Reading a nanobody interface: substitutions against a bacterial monooxygenase

The target is an antibiotic biosynthesis monooxygenase from Alphaproteobacteria, and the sequence used may be one domain of it. The binder is a nanobody, a single antibody domain that meets its target mainly through three loops, CDR1 to CDR3. Residues are numbered sequentially along each chain shown. Every structure and every outcome here is computed; nothing has been measured in a laboratory.

Target sequence: MTAHIIETVTFRLEDGVSKQRFLETVAASTEFIKNRPGFIARRLSCGEDGTWVEHIEWATLEAAQSAAAALPKTESVRPFLDCINGPSAVLRHSVLAVSA

Starting design: QVQLAETGGGLVQPGGARTLSCAASESSLRIYGMGWYRQAPGKPRELVAEISLLGATFYGDSLKGRFTISRDNAANTVNLQMNNLAPEDTALYYCNALIRKGGKLRDYWGQGTQVTVSS

Computed backbone of the complex, before any changes:
């Protein structure tokens, strides 16, 4: 029995980046993430205050960490990363305890 | 030119603690990752800790738990908290940042700050 890992990232967009412009960049990030070993599921949401939440389920912590290491070096996702205000980003990994 | 300024090095007793800090010289830089490497005499440079643009952290083997990387609200500054230091941790500690400048993604390095753990 393998405990899956939940990766959450909360972040805000850079000044001047619209929701529509950001969503145009998300497609390339989806292609990158879904093709990583150990990927299970991704949900990306936005609150009324402009705070985005990235929720990714991974088979193992090693899979999550490998993808995170590769992400900044993957040219196809650079527009996605450039939309994100880095200082606002908070990432956490946790062990999936309940799924319903 | 990008400059990385390390502070916090010095002499420390075994079992002691130290915080290293690193700041990038220009606040307008696009920093994709920032962290620390170390090099002991006669050994290759090795990863100590790194934190990415989105907040992912990476540690050298067996260092997690003793060493903690964090960043201030400004992404241009990172701190390394080192606890329970041992003589084996004696090394020159280099700040590193992964920066895209002029369309190129490159690693930048500080001059290094010495941490010496006396036996």
């Amino acid at each position: 029995m393998t405990a899956h890992i939940i990766e959450t990232v909360t972040f805000r967009l850079e000044d001047g980046v619209s929701k529509q412009r950001f969503l145009e960049t998300v497609a390339a990030s989806t292609e990158f993430i879904k093709n990583r070993p150990g990927f299970i599921a991704r949900r990306l949401s936005c609150g009324e205050d402009g705070t985005w939440v990235e929720h990714i389920e991974w088979a193992t912590l090693e899979a999550a960490q490998s993808a995170a290491a590769a992400l900044p070096k993957t040219e196809s996702v650079r527009p996605f990363l450039d939309c994100i205000n880095g200082p606002s980003a908070v990432l956490r990994h946790s062990v999936l305890a309940v799924s319903a | 030119q990008v400059q990385l300024a390390e502070t916090g090095g010095g002499l420390v007793q075994p079992g002691g603690a130290r915080t290293l800090s690193c700041a990038a010289s220009e606040s307008s830089l696009r920093i994709y990752g920032m962290g620390w490497y170390r090099q002991a005499p006669g050994k290759p440079r090795e990863l100590v800790a790194e934190i990415s643009l989105l907040g992912a952290t990476f540690y050298g083997d067996s260092l997690k738990g003793r060493f903690t990387i964090s960043r201030d609200n400004a992404a241009n500054t990172v701190n390394l908290q080192m606890n329970n230091l041992a003589p084996e941790d004696t090394a020159l500690y280099y700040c590193n940042a992964l920066i895209r400048k002029g369309g190129k993604l490159r690693d930048y390095w500080g001059q290094g700050t010495q941490v010496t753990v006396s036996s």

In the starting model, CDR1 sits over an acidic patch of the target. Binder Arg30 forms salt bridges with target Glu14 and Asp82, and its side chain hydrogen-bonds to the backbone of Leu81, Asp82 and Ile84. Tyr32 lies against Pro72 and Leu81 and hydrogen-bonds to Asp82. In CDR2, Leu53 and Leu54 cover Leu81, Ile84 and Gly86, while Phe58 rests on Gln65, Ala68 and Ala69. In CDR3, Arg100 pairs with Glu75 but also lies close to the like-charged Arg78, and Leu105 touches Lys73. Framework residues Arg71 and Ala75 reach Gly86, Pro87 and Ala89. Each design below is compared with the best design so far.

1. What happens with two substitutions, Arg30 to Lys in CDR1 and Leu54 to Asp in CDR2?

Prediction: affinity decreases greatly, and the starting design is kept. Leu54 had rested on target Leu81 and Ile84; with both changes, the model finds no reliable placement for the binder. Lys keeps the positive charge of Arg, whereas Asp puts a charge where an apolar side chain met apolar neighbors, which is a likely cause, though the pair does not prove it.

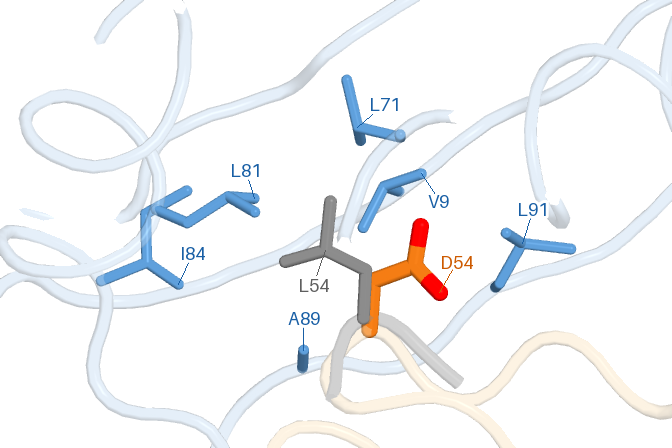
Leu54 to Asp laid onto the earlier design's pose, with the old side chain in gray, the new one in orange and target residues, including Leu81 and Ile84, in blue. In every panel, a dashed line is a polar contact in that particular model; the text goes by what most predictions agree on, which may be fewer bonds.

2. What happens when Ala56 in CDR2 becomes Lys and Arg100 in CDR3 becomes Glu?

Prediction: the design is far inferior by the score, so the starting design stays. Ala56 had only grazed Ala68 and Leu91, while Arg100 paired with target Glu75 and lay against Arg78. The variant has no dependable modelled pose. Reversing the charge at 100 would set Glu against Glu75, a plausible source of repulsion, but Lys56 may contribute too.

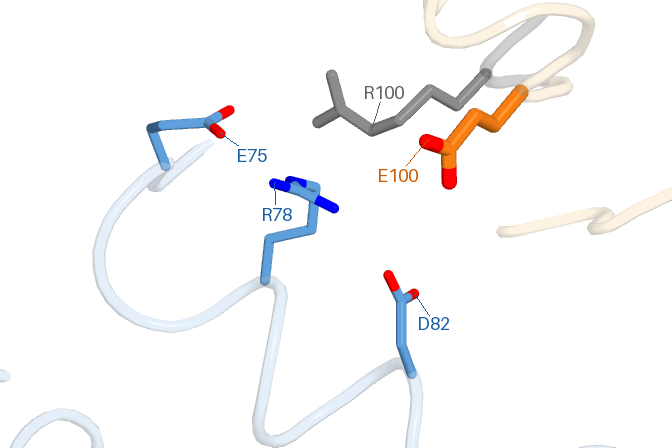
Arg100 to Glu laid onto the earlier design's pose, near target Glu75, Arg78 and Asp82.

3. What do Arg30 to Tyr and Phe58 to Thr do together?

Prediction: the modelled interaction gets much weaker, and the starting design remains the best. Tyr30 still leans on target Glu14, but the salt bridges and backbone hydrogen bonds of Arg30 are gone. Thr58 only brushes Ala69, where Phe58 had covered Gln65, Ala68 and Ala69. Arg100 gains a salt bridge with Asp82, which evidently does not compensate. Tyr cannot supply the positive charge that this acidic patch appears to favor, though the effect of Thr58 is not separated here.

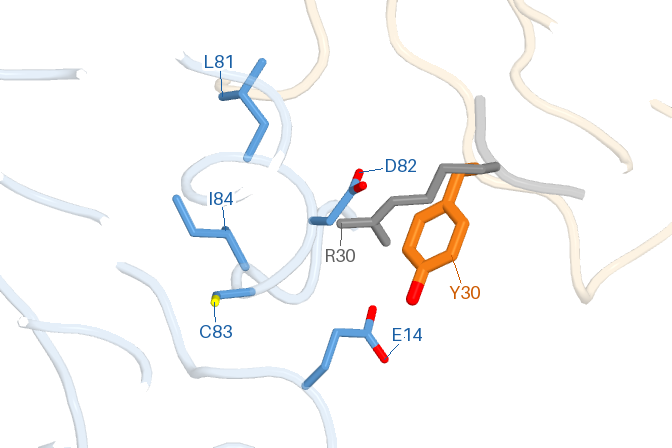
Arg30 to Tyr, with target Glu14, Leu81, Asp82, Cys83 and Ile84.

4. Two CDR2 residues are trimmed to the same smaller apolar side chain: Leu54 to Val and Phe58 to Val. Does the surface tolerate it?

Prediction: affinity falls by a large margin, and the starting design is retained. Leu54 had touched Leu81 and Ile84, and Phe58 had touched Gln65, Ala68 and Ala69; the modelled complex no longer settles into a trustworthy arrangement. Both new side chains remain apolar, so lost size is the likelier problem, at one position or both.

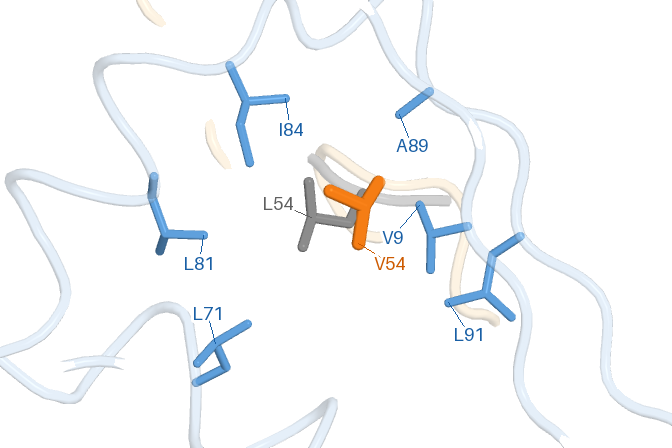
Leu54 to Val laid onto the earlier design's pose, near target Val9, Leu71, Leu81, Ile84, Ala89 and Leu91.

5. What follows from a single substitution in CDR3, Leu105 to Val?

Prediction: affinity increases, and this becomes the best design so far. Leu105 had rested on target Lys73; Val105 rests on Arg78 instead. Around it, Tyr32 shifts from Pro72 to Arg78 and Arg100 gains a salt bridge with Asp82, while Leu53 loses Leu81 and Phe58 loses Gln65. The smaller side chain may let CDR3 settle differently against the target, with the new charge pairing outweighing the lost contacts.

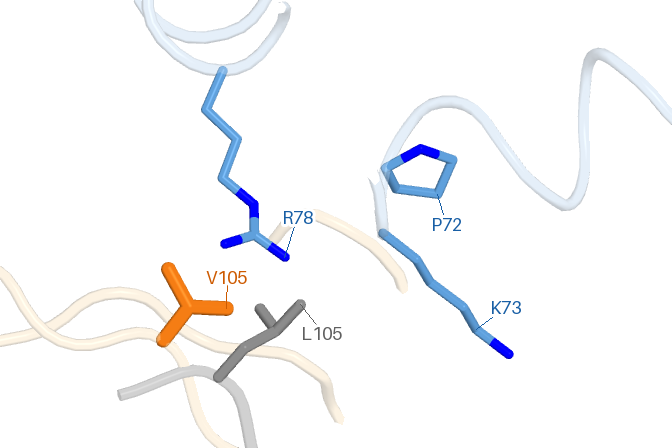
Leu105 to Val, with target Pro72, Lys73 and Arg78.

6. Starting from that design, what do Ser28 to Asn and Arg30 to Lys do, both in CDR1?

Prediction: the design is superior by the score, and both substitutions are carried forward. Neither Ser28 nor Asn28 makes a steady target contact. Lys30 keeps the salt bridge with Glu14 and the side-chain hydrogen bonds to the backbone of Asp82 and Ile84, and adds one to Leu81, though the salt bridge with Asp82 is no longer present. Leu54 also gains contact with Val9. Lys probably serves here because it retains the positive charge; how much each substitution adds is unresolved.

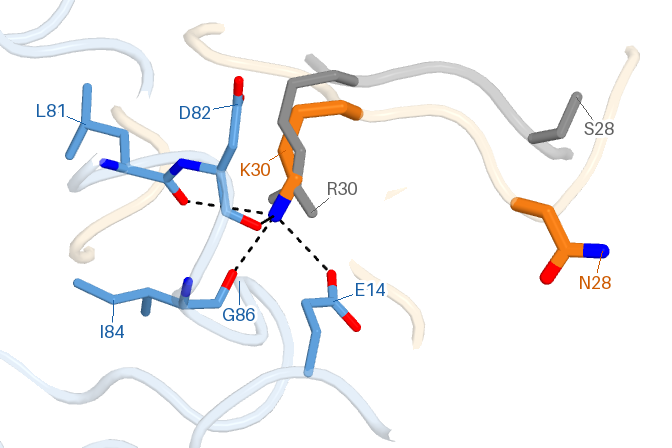
Arg30 to Lys and Ser28 to Asn, with target Glu14, Leu81, Asp82, Ile84 and Gly86.

7. What if Gly33 in CDR1 becomes Asp and Val105 becomes Ile?

Prediction: the modelled interaction gets much weaker, so the previous design stays the best. This is surprising from the contacts alone: Asp33 gains a salt bridge with target Lys73 and touches Pro72, Glu50 also pairs with Lys73, and Ile105 still rests on Arg78. Against that, Arg71 loses its hydrogen bonds to the backbone of Gly86 and Ala89, and Leu53 leaves Ile84. Those losses may matter, but they do not clearly account for so large a drop.

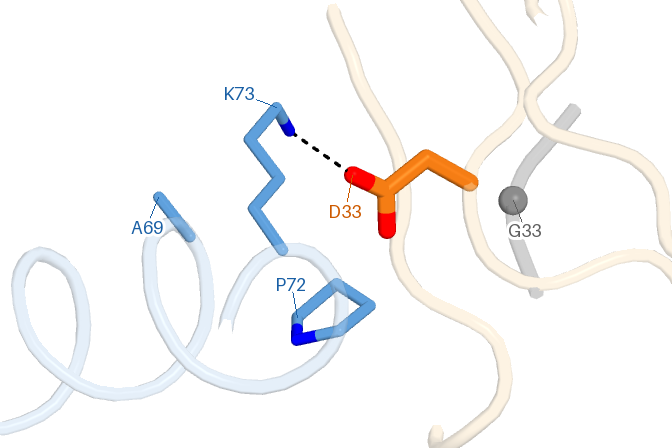
Gly33 to Asp, with target Ala69, Pro72 and Lys73.

8. What do Phe58 to Thr in CDR2 and Arg100 to Lys in CDR3 do?

Prediction: affinity increases, and this is now the best design so far, with both substitutions kept. Thr58 still touches target Ala69 but gives up Ala68. Lys100 preserves the salt bridge with Asp82, and Glu50 gains one with Lys73. Position 100 keeps its positive charge, which plausibly preserves the pairing, and the large aromatic ring at 58 seems dispensable in this setting. The two effects are not separated.

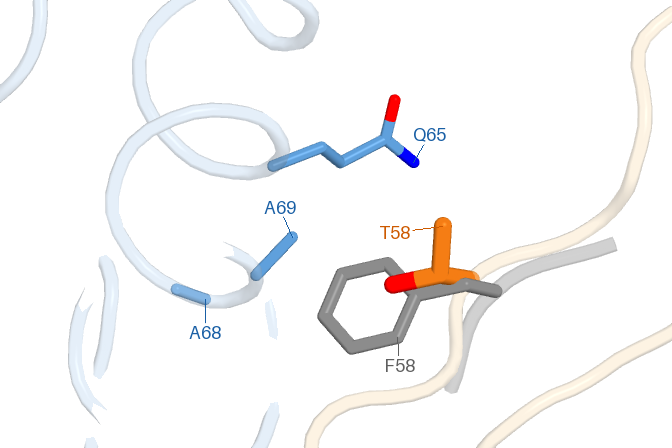
Phe58 to Thr, with target Gln65, Ala68 and Ala69.

9. Within CDR2, what happens when Leu53 becomes Asn and Gly55 becomes Leu?

Prediction: the design is far inferior by the score and is not carried forward. Leu53 had rested on target Ile84 and Gly86; Asn53 only skims Leu81, Gly86 and Ala89. Leu55 makes no more than slight contact with Ala89, Val90 and Leu91. Nearby, Leu54 loses Val9 and Arg71 loses its hydrogen bond to the backbone of Ala89. A polar side chain at 53 probably suits this apolar neighborhood poorly, but Leu55 could equally be disruptive.

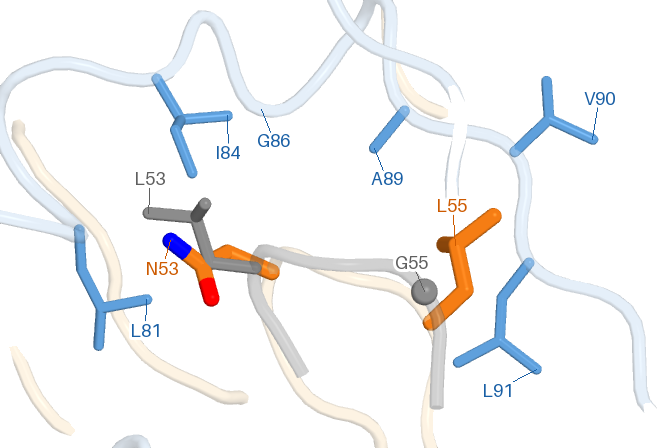
Leu53 to Asn and Gly55 to Leu, with target Leu81, Ile84, Gly86, Ala89, Val90 and Leu91.

10. What if two charged residues are neutralized, Glu50 to Ser and Lys100 to Thr?

Prediction: affinity decreases, and the best design is unchanged. Glu50 had paired with target Lys73 and Lys100 with Asp82; neither Ser50 nor Thr100 makes a steady target contact. Losing two opposite-charge pairings is a reasonable explanation, although this design cannot say which one matters more.

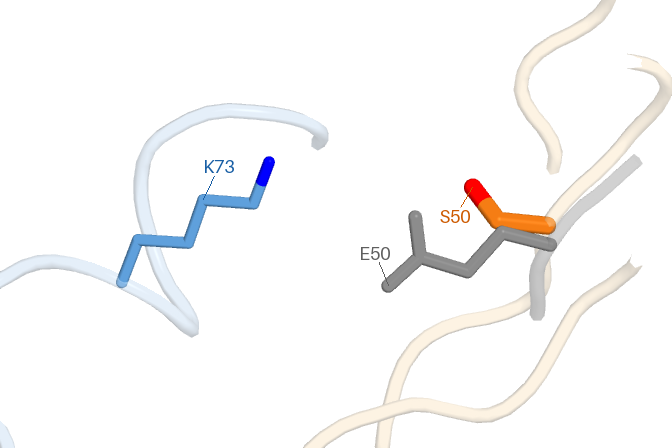
Glu50 to Ser, beside target Lys73.

11. Gly33 to Asp and Val105 to Ile return, now alongside Thr58 and Lys100. Does the new background change the answer?

Prediction: the modelled interaction again gets much weaker, and the pair is left out. Asp33 once more pairs with target Lys73 and touches Pro72, Ile105 still lies on Arg78, and Asn73 gains contacts at Gly86 and Pro87. Lost are the hydrogen bond from Lys30 to the backbone of Asp82 and the contacts of Leu53 with Ile84 and Leu54 with Val9. The contacts do not fully explain the size of the drop, but it recurs in both backgrounds.

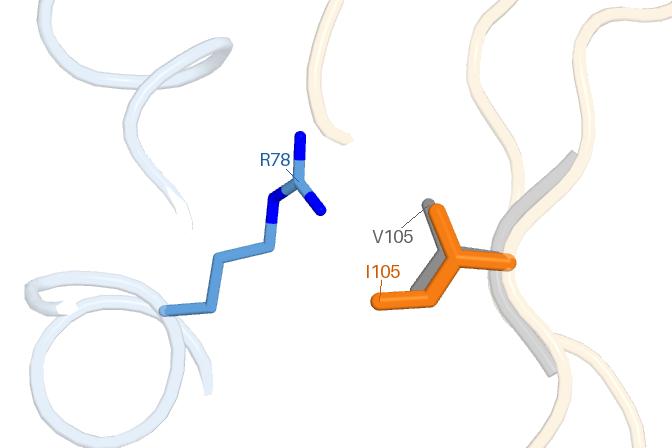
Val105 to Ile, beside target Arg78.

12. What does Tyr32 to Pro do on its own in CDR1?

Prediction: affinity drops sharply, and Tyr32 is retained. Tyr32 had rested on target Arg78 and Leu81 and hydrogen-bonded to Asp82; with Pro32, no placement can be trusted. Pro offers neither an aromatic ring nor a side-chain hydroxyl, and its rigid backbone may also disturb the loop. Being a single substitution, this loss belongs to position 32.

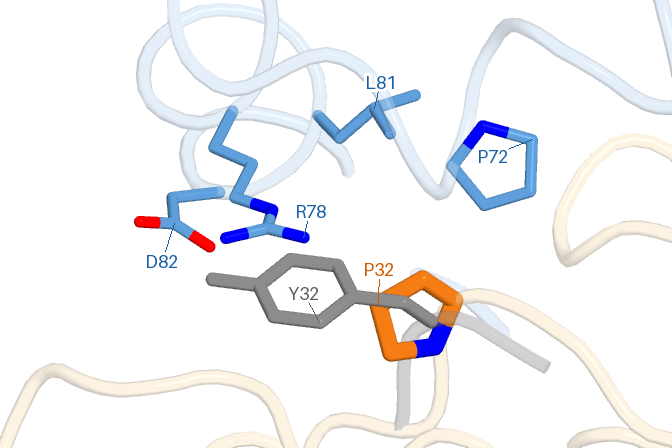
Tyr32 to Pro, with target Pro72, Arg78, Leu81 and Asp82.

13. What happens with Lys30 to Asn and Glu50 to Tyr?

Prediction: the design is far inferior by the score, and the best design stands. Lys30 had paired with target Glu14 and hydrogen-bonded to the backbone of Leu81, Asp82 and Ile84; Asn30 keeps only a hydrogen bond with Asp82. Tyr50 loses the salt bridge with Lys73 and just grazes Pro72, and Leu54 loses Val9. Asn is shorter and uncharged, so it probably cannot replace Lys here, but the share due to Tyr50 needs a separate test.

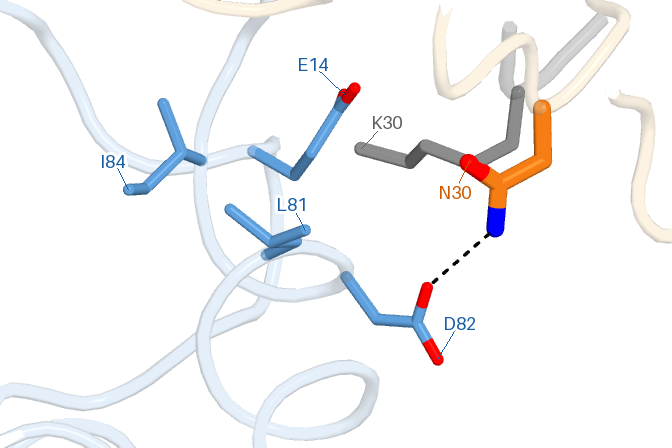
Lys30 to Asn, with target Glu14, Leu81, Asp82 and Ile84.

14. What if Tyr32 becomes Gly while Val105 becomes Leu?

Prediction: a large loss of affinity, with neither substitution kept. Tyr32 had touched Arg78 and Leu81 and hydrogen-bonded to Asp82, and Val105 had rested on Arg78; the variant gives no convincing modelled complex. Gly has no side chain to replace the Tyr contacts, a likely contributor, though Leu105 changes at the same time.

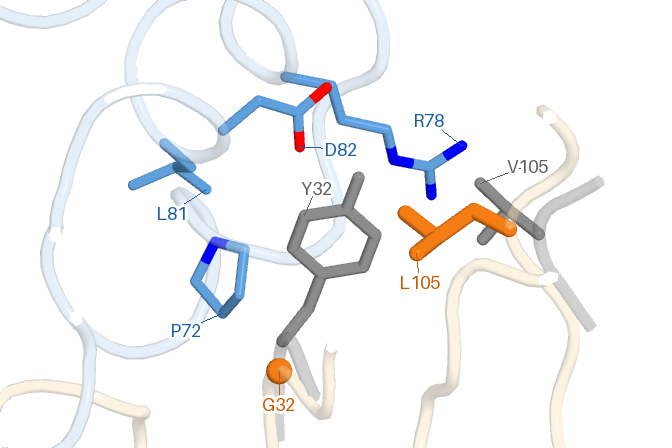
Tyr32 to Gly and Val105 to Leu laid onto the earlier design's pose, near target Pro72, Arg78, Leu81 and Asp82.

15. Glu50 to Tyr is now made alone. How much does the salt bridge with Lys73 matter?

Prediction: affinity is about the same, and the best design is left as it was. Tyr50 has only light contact with target Pro72 and Lys73 in place of the salt bridge. The pairing may therefore add little net benefit. Since this substitution is nearly neutral by itself, the large loss in design 13 points toward Asn30.

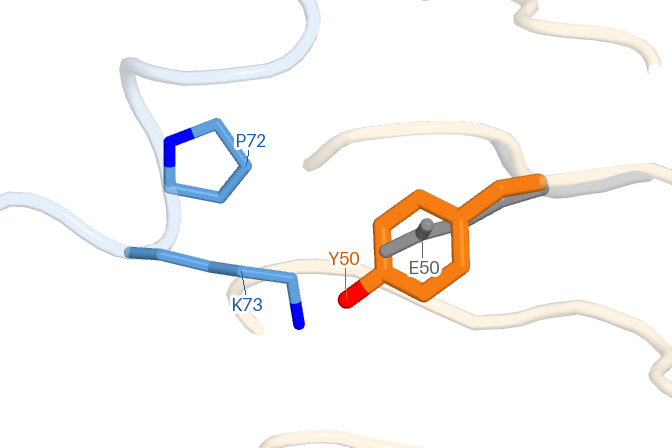
Glu50 to Tyr, with target Pro72 and Lys73.

16. What happens when Glu50 to Tyr is joined by Val105 to Trp?

Prediction: the modelled interaction gets far weaker, and the best design is unchanged. Trp105 still rests on target Arg78, but Tyr32 loses its own contact there, and Tyr50 merely grazes Pro72. Because Tyr50 alone changes little, Trp105 is the probable culprit; its bulk may crowd Tyr32 away from Arg78.

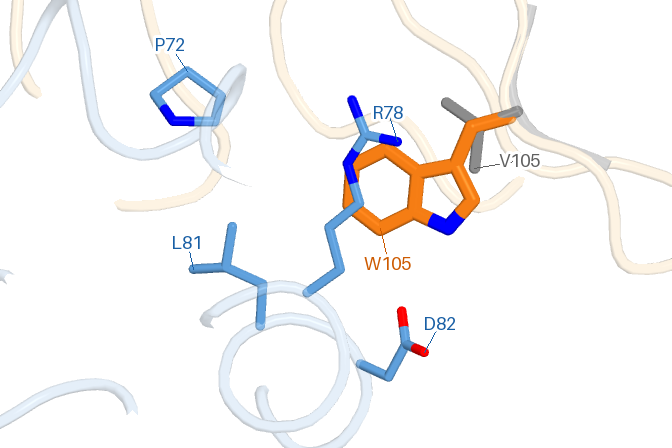
Val105 to Trp, with target Pro72, Arg78, Leu81 and Asp82.

17. What do two conservative CDR2 substitutions do, Ser52 to Thr and Leu53 to Ile?

Prediction: no clear change by the score, so neither is adopted. Thr52 rests on target Pro72, which Ser52 had scarcely reached. Ile53 keeps Gly86 and exchanges Ile84 for Leu81, while Leu54 loses Val9. Similar size and polarity at both positions probably explain the small effect.

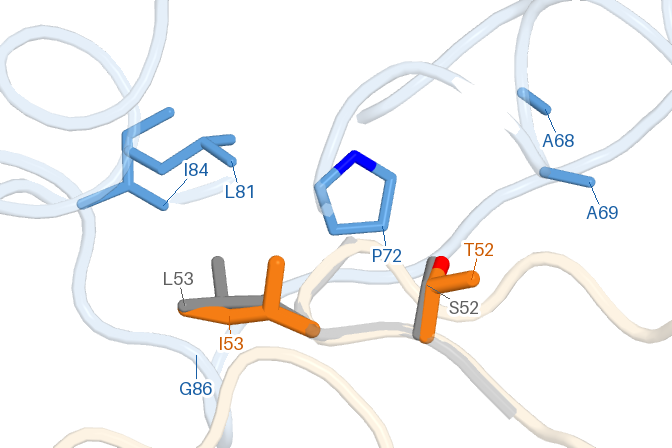
Leu53 to Ile and Ser52 to Thr, with target Ala68, Ala69, Pro72, Leu81, Ile84 and Gly86.

18. What if Leu54 becomes Tyr and, in CDR3, Leu98 becomes Ile?

Prediction: affinity decreases, and the best design is kept. Leu54 had covered target Val9, Leu81 and Ile84; Tyr54 keeps Val9 but trades the others for Leu71 and Leu91. Ile98 gains contact with Pro72 and Lys73, and Tyr32 also reaches Pro72. New contacts thus do not rescue the design. The larger, more polar Tyr may fit this apolar site less well, but the pair leaves that open.

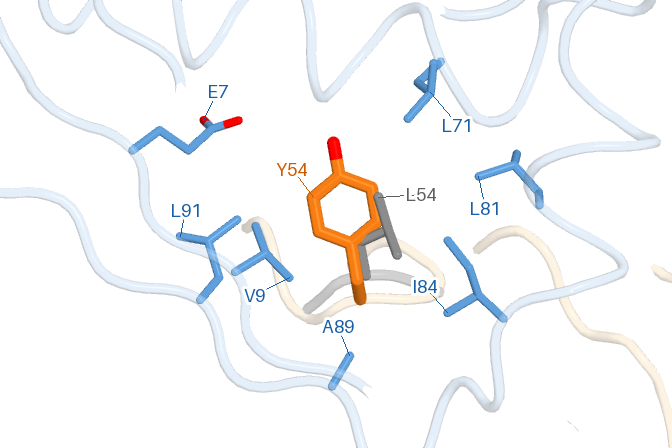
Leu54 to Tyr, with target Glu7, Val9, Leu71, Leu81, Ile84, Ala89 and Leu91.

19. Finally for CDR2, what does Leu53 to Ile do without any partner?

Prediction: affinity stays about level, and Leu53 is kept. Ile53 touches target Leu81 and Gly86 rather than Ile84 and Gly86, and Leu54 again loses Val9. Leu and Ile are both apolar and equal in size, which likely makes them interchangeable here. Design 17 gives the same result, so Thr52 appears to add little.

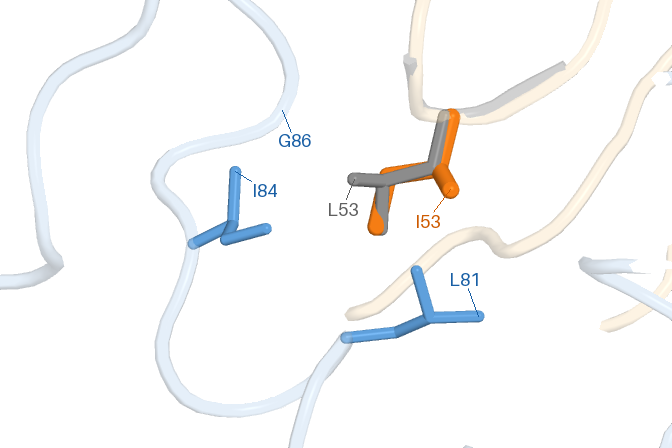
Leu53 to Ile, with target Leu81, Ile84 and Gly86.

The best design overall is the one reached in design 8. It differs from the start by Ser28 to Asn, Arg30 to Lys, Phe58 to Thr, Arg100 to Lys and Leu105 to Val, and its predicted affinity is far higher than that of the start.

Final design: QVQLAETGGGLVQPGGARTLSCAASESNLKIYGMGWYRQAPGKPRELVAEISLLGATTYGDSLKGRFTISRDNAANTVNLQMNNLAPEDTALYYCNALIKKGGKVRDYWGQGTQVTVSS

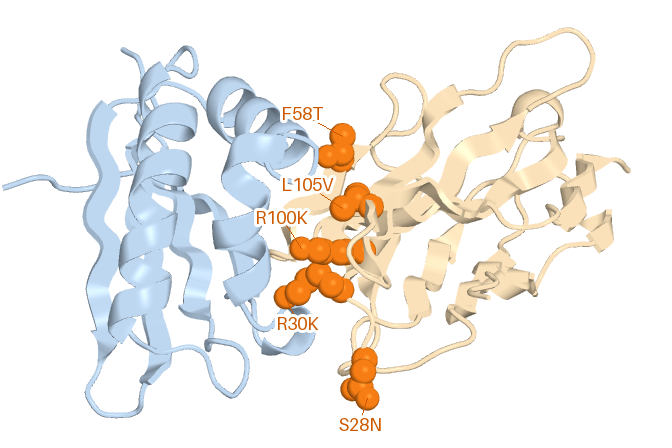
The whole final complex, with the target in pale blue, the binder in pale orange and the side chains that differ from the start as orange spheres.

What does this target want from a binder? The predictions favor a long, positively charged side chain at position 30, facing Glu14 and the backbone around Asp82; Arg and Lys both serve, while Tyr and Asn appear only in designs that lose heavily. Position 32 favors Tyr, which meets Arg78, Leu81 and Asp82, and Pro there is clearly costly. Position 53 accepts Leu or Ile beside Gly86. Position 54 favors Leu against Val9, Leu81 and Ile84; Asp, Val and Tyr all accompany losses, though none was tried alone.

At position 100, a positive charge near Asp82 looks useful, while Glu and Thr occur only in weaker pairs. Position 105 favors Val over Leu in the one direct comparison, and Trp is probably too large. Position 58 tolerates Thr beside Ala69 in the best design, so a large aromatic is not essential. Glu50 can pair with Lys73, but Tyr serves about equally well.

The predictions advise against negative charge at 54 or 100, and against Asp33 combined with Ile105, even though Asp33 forms a salt bridge. That is the broader lesson: an added contact is not by itself a predicted gain, and a paired substitution needs a single-change comparison before either half is credited or blamed.